A minibinder against a 4'-phosphopantetheinyl transferase domain-containing protein

The binder covered a mixed surface of this 4'-phosphopantetheinyl transferase domain-containing protein, where strands bearing polar and acidic side chains met helices and loops carrying both hydrophobic and charged ones. All structures here were predicted, and the binding outcomes were computed from them rather than measured.

Target sequence: MGEITWRGAMIAWAHTSAFDVAEADLAAMGERQLARYRQLDGARASGFLAGRALIRELVLRLGGGPVVHLDSACERCGDDHAAPRIDGFMISVSHAGDLVAVAVAPGMDPLGVDVEADADRTRVAELGPMFAPVSAPDLAGWTRIEAAVKADGRGFAIDPRDVRLEPQPQHEGSPMQAPPTWLADVPDRTSRLQVATLPGPTGYTLSVARG

Starting binder, 63 residues: MSKEDYEEIIDYFDLDDYGISDKEVEEIFESIYEEIMSEEEFEELDKAEKYELFRKIYIRLFA

Modelled complex:
């Protein structure tokens, strides 16, 4: 398990095998969370459980709780497939193979996280032609776009080709080499999002976006 | 649509981030895809065209 703090968000990751969470602990996060888990199997179930365990850990560390009850009901259909919500915090979850990454921050500022396995670089590159005539993003660029879309919260109603990333210059006065940042322009959004690719788990590329 | 197509949909739109099952993806995407085009037409799509189709279906369901 690893973690980093960036712009007031805690970002943590773990392999799904690192968790042994009882169904009772998941039920304490909401009976509908347990019901959703029981509809999954194999790697999907393990990833879901690990994601919920990380959310609980980070919310507690950020001063939430003692009960971390999540609402993931979709506003359109009522099924539990929406991004998980809890009053007072922003949450984003991302999966890549047997790795889960979670970002949590207090407040209401937008937050998104995306992680991809470096082994998937070739598969992601196959989408490159859809960006023509503009240069296609590399894997890190793709994770930055997806983090920004998730932070924006309108999902992939936003065309990823319309997200523009402007690198921010690094200041020489900075005490240590901070991760490079981008400003993301998302269609029909008045404020820009700040985005970074962070040092995450070996073999993965991880990006985070904040409003 | 093939199993590979469903895996791509899940990956493109981060559907496993929300705890959606493979069965739910198959049921949802198959029912809507059949309203839009034939299997013959689908098999002729390139990857970018498939992405556009998948995004249209995603928007109907999640946006």
């Amino acid at each position: 398990m690893g973690e980093i703090t960036w712009r007031g968000a805690m970002i943590a990751w773990a392999h799904t095998s690192a968790f042994d969470v009882a169904e009772a602990d998941l039920a304490a996060m909401g009976e509908r969370q347990l019901a959703r888990y029981r509809q999954l199997d194999g790697a999907r179930a393990s990833g879901f459980l690990a994601g919920r365990a990380l959310i609980r850990e980070l919310v507690l560390r950020l001063g939430g709780g003692p009960v971390v009850h999540l609402d993931s009901a979709c506003e359109r259909c009522g099924d539990d497939h929406a991004a998980p919500r809890i009053d007072g915090f922003m949450i984003s979850v991302s999966h890549a193979g047997d790795l889960v990454a979670v970002a949590v921050a207090p407040g209401m500022d937008p937050l998104g996280v995306d992680v991809e396995a470096d082994a998937d670089r070739t598969r992601v590159a196959e989408l490159g032609p859809m960006f023509a005539p503009v240069s296609a993003p590399d894997l890190a660029g793709w994770t930055r776009i997806e983090a920004a879309v998730k932070a924006d919260g309108r999902g992939f109603a936003i065309d990823p080709r319309d997200v523009r990333l402007e690198p921010q210059p690094q200041h020489e006065g900075s005490p240590m080499q901070a991760p490079p940042t981008w400003l993301a322009d998302v269609p029909d959004r008045t404020s820009r999002l700040q985005v970074a690719t962070l040092p995450g788990p070996t073999g993965y590329t991880l990006s985070v976006a904040r409003g | 649509m093939s199993k590979e197509d469903y895996e791509e949909i899940i990956d493109y739109f981060d559907l496993d981030d929300y705890g959606i099952s493979d069965k739910e993806v198959e049921e949802i995407f198959e029912s809507i895809y059949e309203e839009i085009m034939s299997e013959e037409e689908f098999e002729e799509l390139d990857k970018a065209e498939k992405y556009e189709l998948f995004r249209k279906i995603y928007i109907r369901l999640f946006a």

The binder engaged the target mainly through helix 1, the following loop and helix 4. Each trial was compared with the parent sequence, the best design up to that point.

Once Y58L was made in helix 4, the predicted interaction was about the same as in the parent sequence. Leucine lay against target F156 as tyrosine had, suggesting that this contact did not require a ring. The edit was not kept.

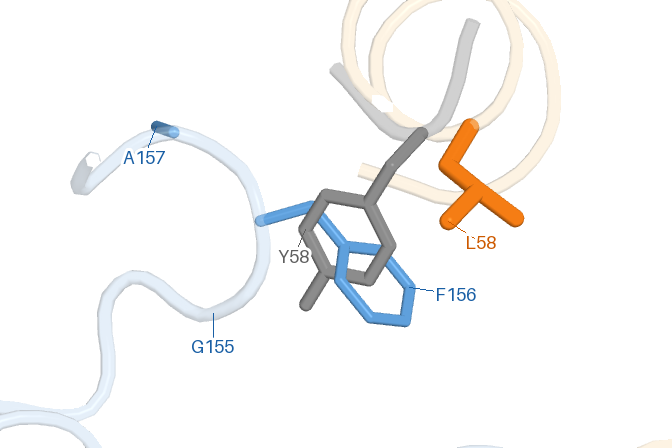
Y58L beside target G155, F156 and A157, with the old side chain gray, the new one orange and target residues blue. Throughout, dashed lines are the polar contacts of just the one model drawn; a bond that most other predictions lack is treated as absent in the text.

The next trial combined D11N, D17Q, E52A and I59D, and the computed consequence for complex formation was a loss. Binder D11, D17 and E52 had formed salt bridges with target R123, K150 and R161, respectively, while I59 had touched target A157. The variant could not be placed reliably, and no single edit could be blamed.

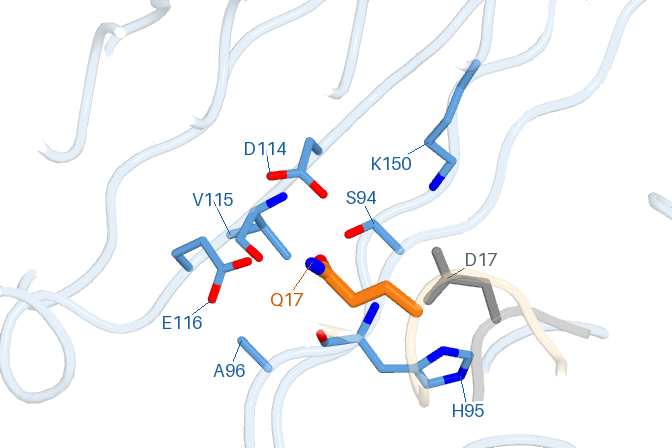
D17Q laid onto the earlier design's pose, near target S94, H95 and K150.

The G19L and R55N variant was expected to bind on par with the parent sequence, which was retained. In the loop, leucine replaced a backbone hydrogen bond to target R36 with packing against R32, R36, S72 and D80. In helix 4, asparagine lost the arginine's hydrogen bonds to the backbone of target F156 and A157. The binder shifted, and gain and loss may have cancelled.

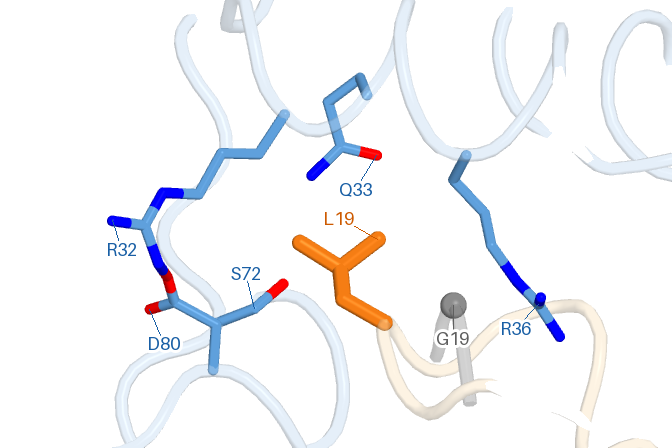
G19L near target R32, R36, S72 and D80, with the old binder laid onto the new pose.

The verdict on D16N with R55H was poorer predicted binding. The edits removed the charge that had paired with target R44 and the arginine that had reached the backbone of target F156 and A157. No dependable model of the complex emerged to show which mattered.

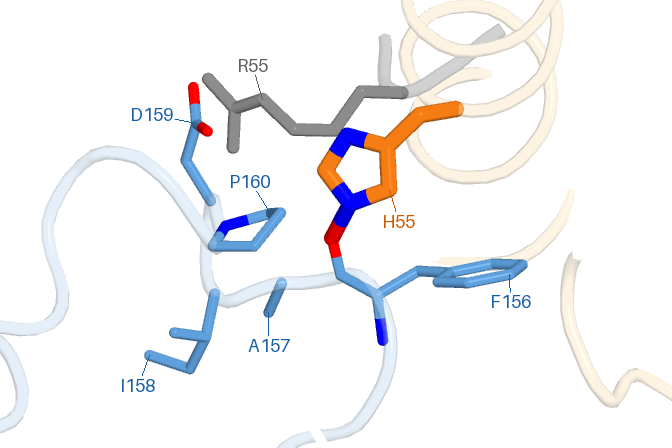
R55H beside target F156, A157 and D159.

In the mutant carrying Y12W, F13Y, S21D and R55K, modelled binding was diminished. Tryptophan added contact with target R123, tyrosine only grazed F156, and lysine still bonded to the target backbone. However, the new aspartate sat near target D79, and in the shifted pose binder D11 lost its salt bridge to R123. Either electrostatic change may have contributed.

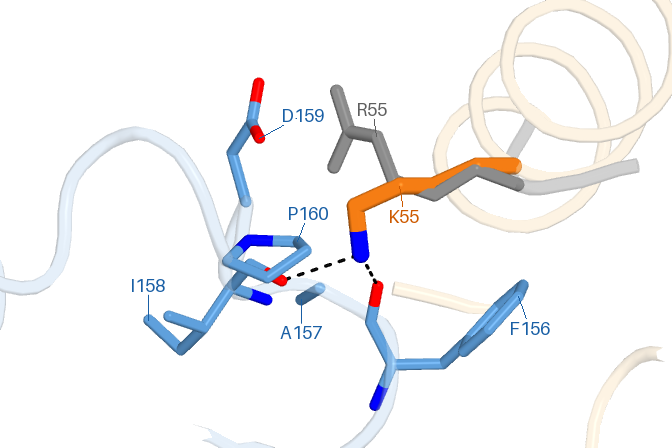
R55K beside target F156, I158 and D159.

Once E52Q was made in helix 4, the predicted interaction was greatly strengthened, and this became the parent sequence. A salt bridge to target R161 gave way to a hydrogen bond with it and packing against M130. The binder also moved, leaving its Y18 against target E146, V149 and F156. That rearrangement may have mattered more than the local exchange.

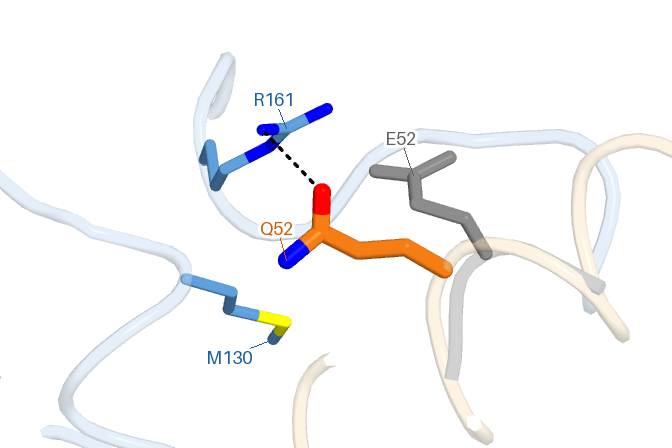
E52Q with target M130 and R161.

For Y12P, D17R, E24D and I59L together, the computed consequence was a large loss. Binder D17 had hydrogen-bonded to target H95 and paired with K150. Arginine reached target D114 and E146 instead, but brought a positive charge next to K150. Proline, which tends to disrupt helices, lost the tyrosine's contacts with target R123 and L127 as the pose changed. Binder D24 kept the salt bridge to target R76, while L59 barely reached A157.

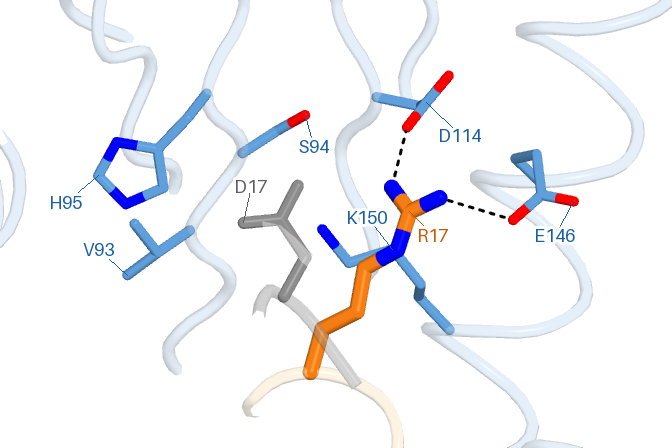
D17R among target H95, D114, E146 and K150.

The E7S and Y18S variant was expected to bind far more weakly than the parent sequence. E7S removed an acid from near target D41, which seemed unlikely to hurt. The likelier cause lay in the loop, where Y18 had hydrogen-bonded to target E146 and nestled against V149, K150, G155 and F156. Serine made no lasting contact there.

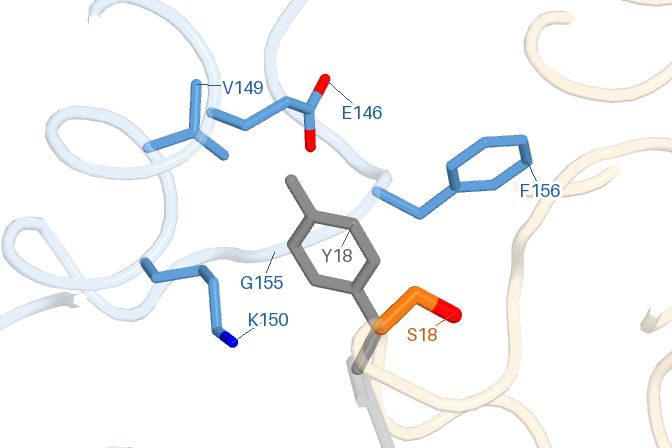
Y18S with target E146, V149, K150 and F156.

The verdict on I10R with Y58W was improved predicted binding, and both edits were carried forward. The arginine in helix 1 packed against target R44 despite their like charges, where isoleucine had hardly touched it. Tryptophan met target F156 and A157 as tyrosine had, perhaps covering them more fully. Neither edit was tested alone.

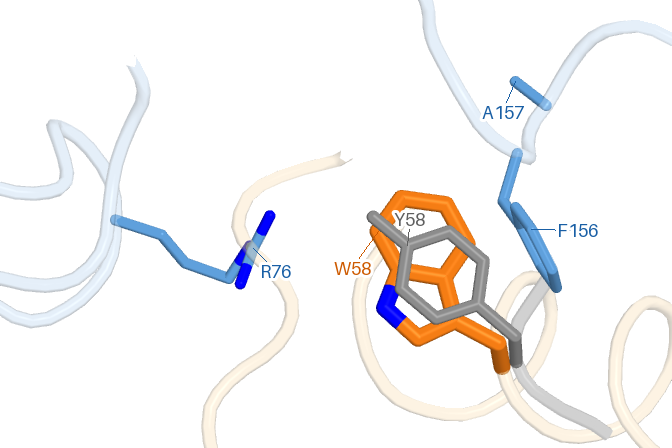
Y58W near target R76, F156 and A157.

In the loop mutant carrying D14Y and D16F, modelled binding was sharply diminished. Tyrosine made hydrogen bonds to target E116 and W142 where aspartate had faced a cluster of acids, and phenylalanine lay against target F48 and H95. These contacts apparently failed to repay the salt bridges lost between binder D16, K3 and D11 and target R44, D41 and R123, respectively.

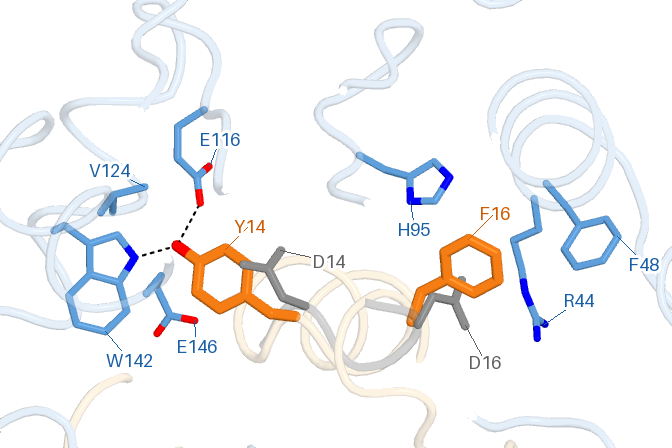
D14Y and D16F with target R44, F48, H95, E116 and W142.

Once Y18L was made, the predicted interaction was undermined. Leucine still touched target F156, but lost the hydrogen bond to E146 and the packing against V149, K150 and G155. This lone edit suggested that hydrophobicity could not replace the tyrosine's reach and hydroxyl group.

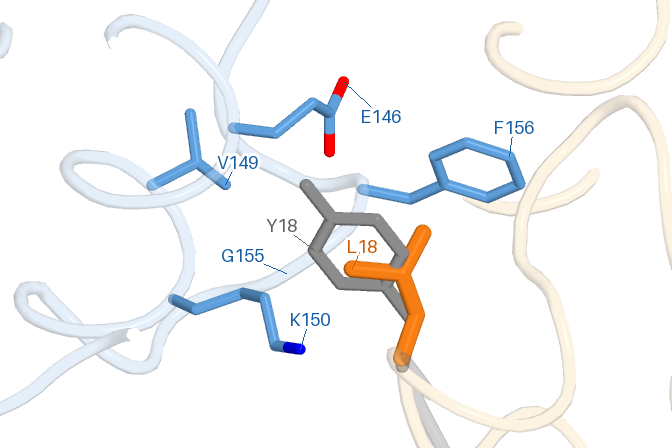
Y18L with target E146, V149 and F156.

For E27I in helix 2, the computed consequence was no appreciable difference. Neither side chain held a steady contact with the target, and the parent sequence stayed as it was.

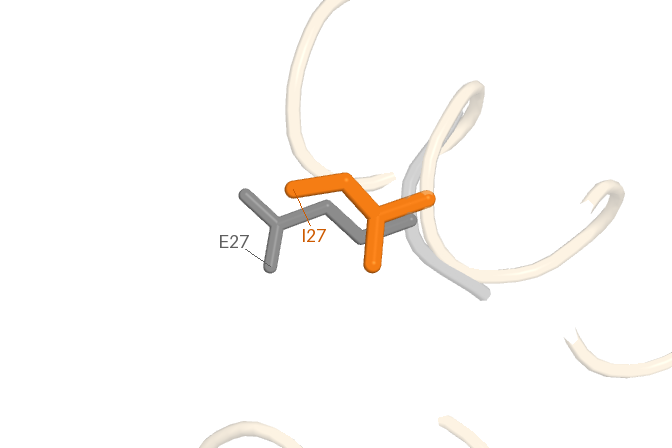
E27I, with no target residue close enough to be drawn.

The Y18H and F62W variant was expected to bind more weakly. Histidine preserved the hydrogen bond to target E146 but packed only against F156, hinting that the bond alone was insufficient. Tryptophan in helix 4 stayed against target R76, although a backbone hydrogen bond there disappeared, as did the salt bridge from binder D17 to target K150.

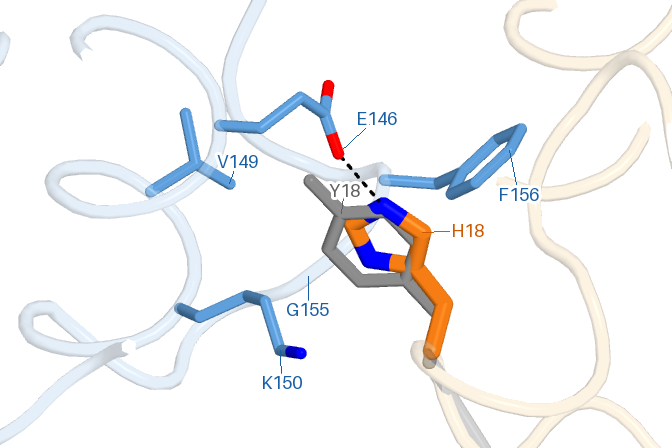
Y18H with target E146, K150 and F156.

The verdict on A48Y with Q52D, both in helix 4, was poorer predicted binding. Tyrosine touched the same target residues as alanine, namely L127, P129 and M130. Aspartate restored a salt bridge to target R161 but gave up the glutamine's contact with M130. Like E52Q, this pointed to glutamine suiting the site better than an acid, though the bulkier tyrosine may also have carried a cost.

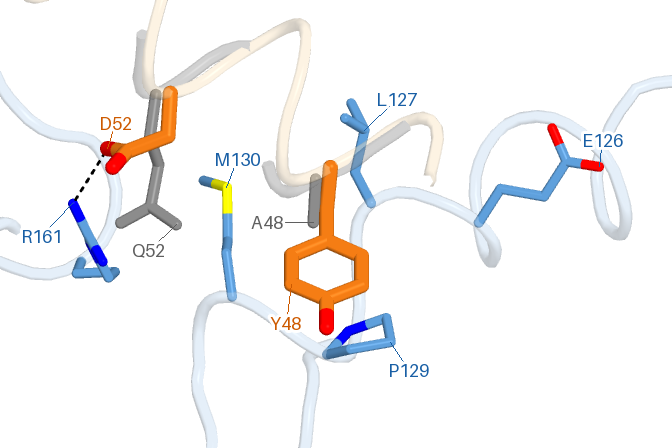
A48Y and Q52D near target L127, P129, M130 and R161.

In the mutant carrying D14K, S21G, K47L and I59V, modelled binding was enhanced, and all four edits were kept. Loop residue D14 had sat near target D114, E116 and E146. Lysine formed salt bridges with the first two and hydrogen bonds to the backbone of H95 and V115. Glycine exchanged packing on target H81 for a backbone hydrogen bond, leucine added contact with L127, and valine largely withdrew from A157. The charge reversal was a plausible source of the gain, but was not isolated.

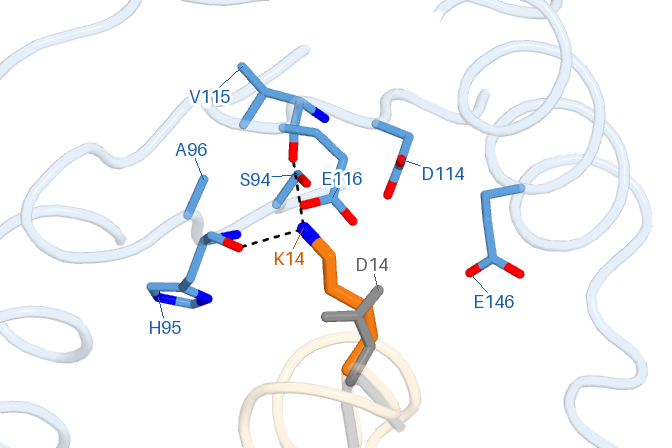
D14K among target H95, D114, V115, E116 and E146.

This was the best design overall. It carried I10R, D14K, S21G, K47L, E52Q, Y58W and I59V, had a confidently modelled interface, and was predicted to bind far better than the starting binder.

Final sequence: MSKEDYEEIRDYFKLDDYGIGDKEVEEIFESIYEEIMSEEEFEELDLAEKYQLFRKIWVRLFA

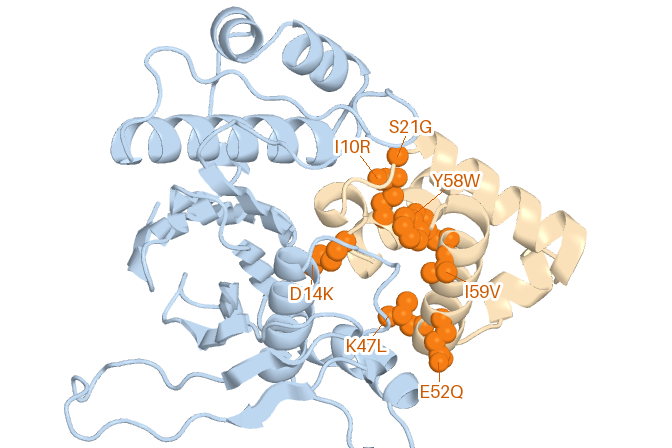
The whole final complex, with the target pale blue, the binder pale orange and side chains that differ from the start as orange spheres.

In the binder's loop, the predictions favored tyrosine at position 18, able both to bond to target E146 and to pack from V149 to F156. They also favored designs with lysine at 14 facing the target's acids, and aspartates at 16 and 17 facing target R44 and K150. In helix 4, the clearest preference was for neutral glutamine at 52 beside target M130. Hydrophobic side chains at 47, 48 and 51 covered the patch around target L127, and another at 58 covered F156. The changes to avoid were a smaller side chain at 18, an acid at 52 and, on the evidence of combined edits only, loss of the negative charge at 16 or 17.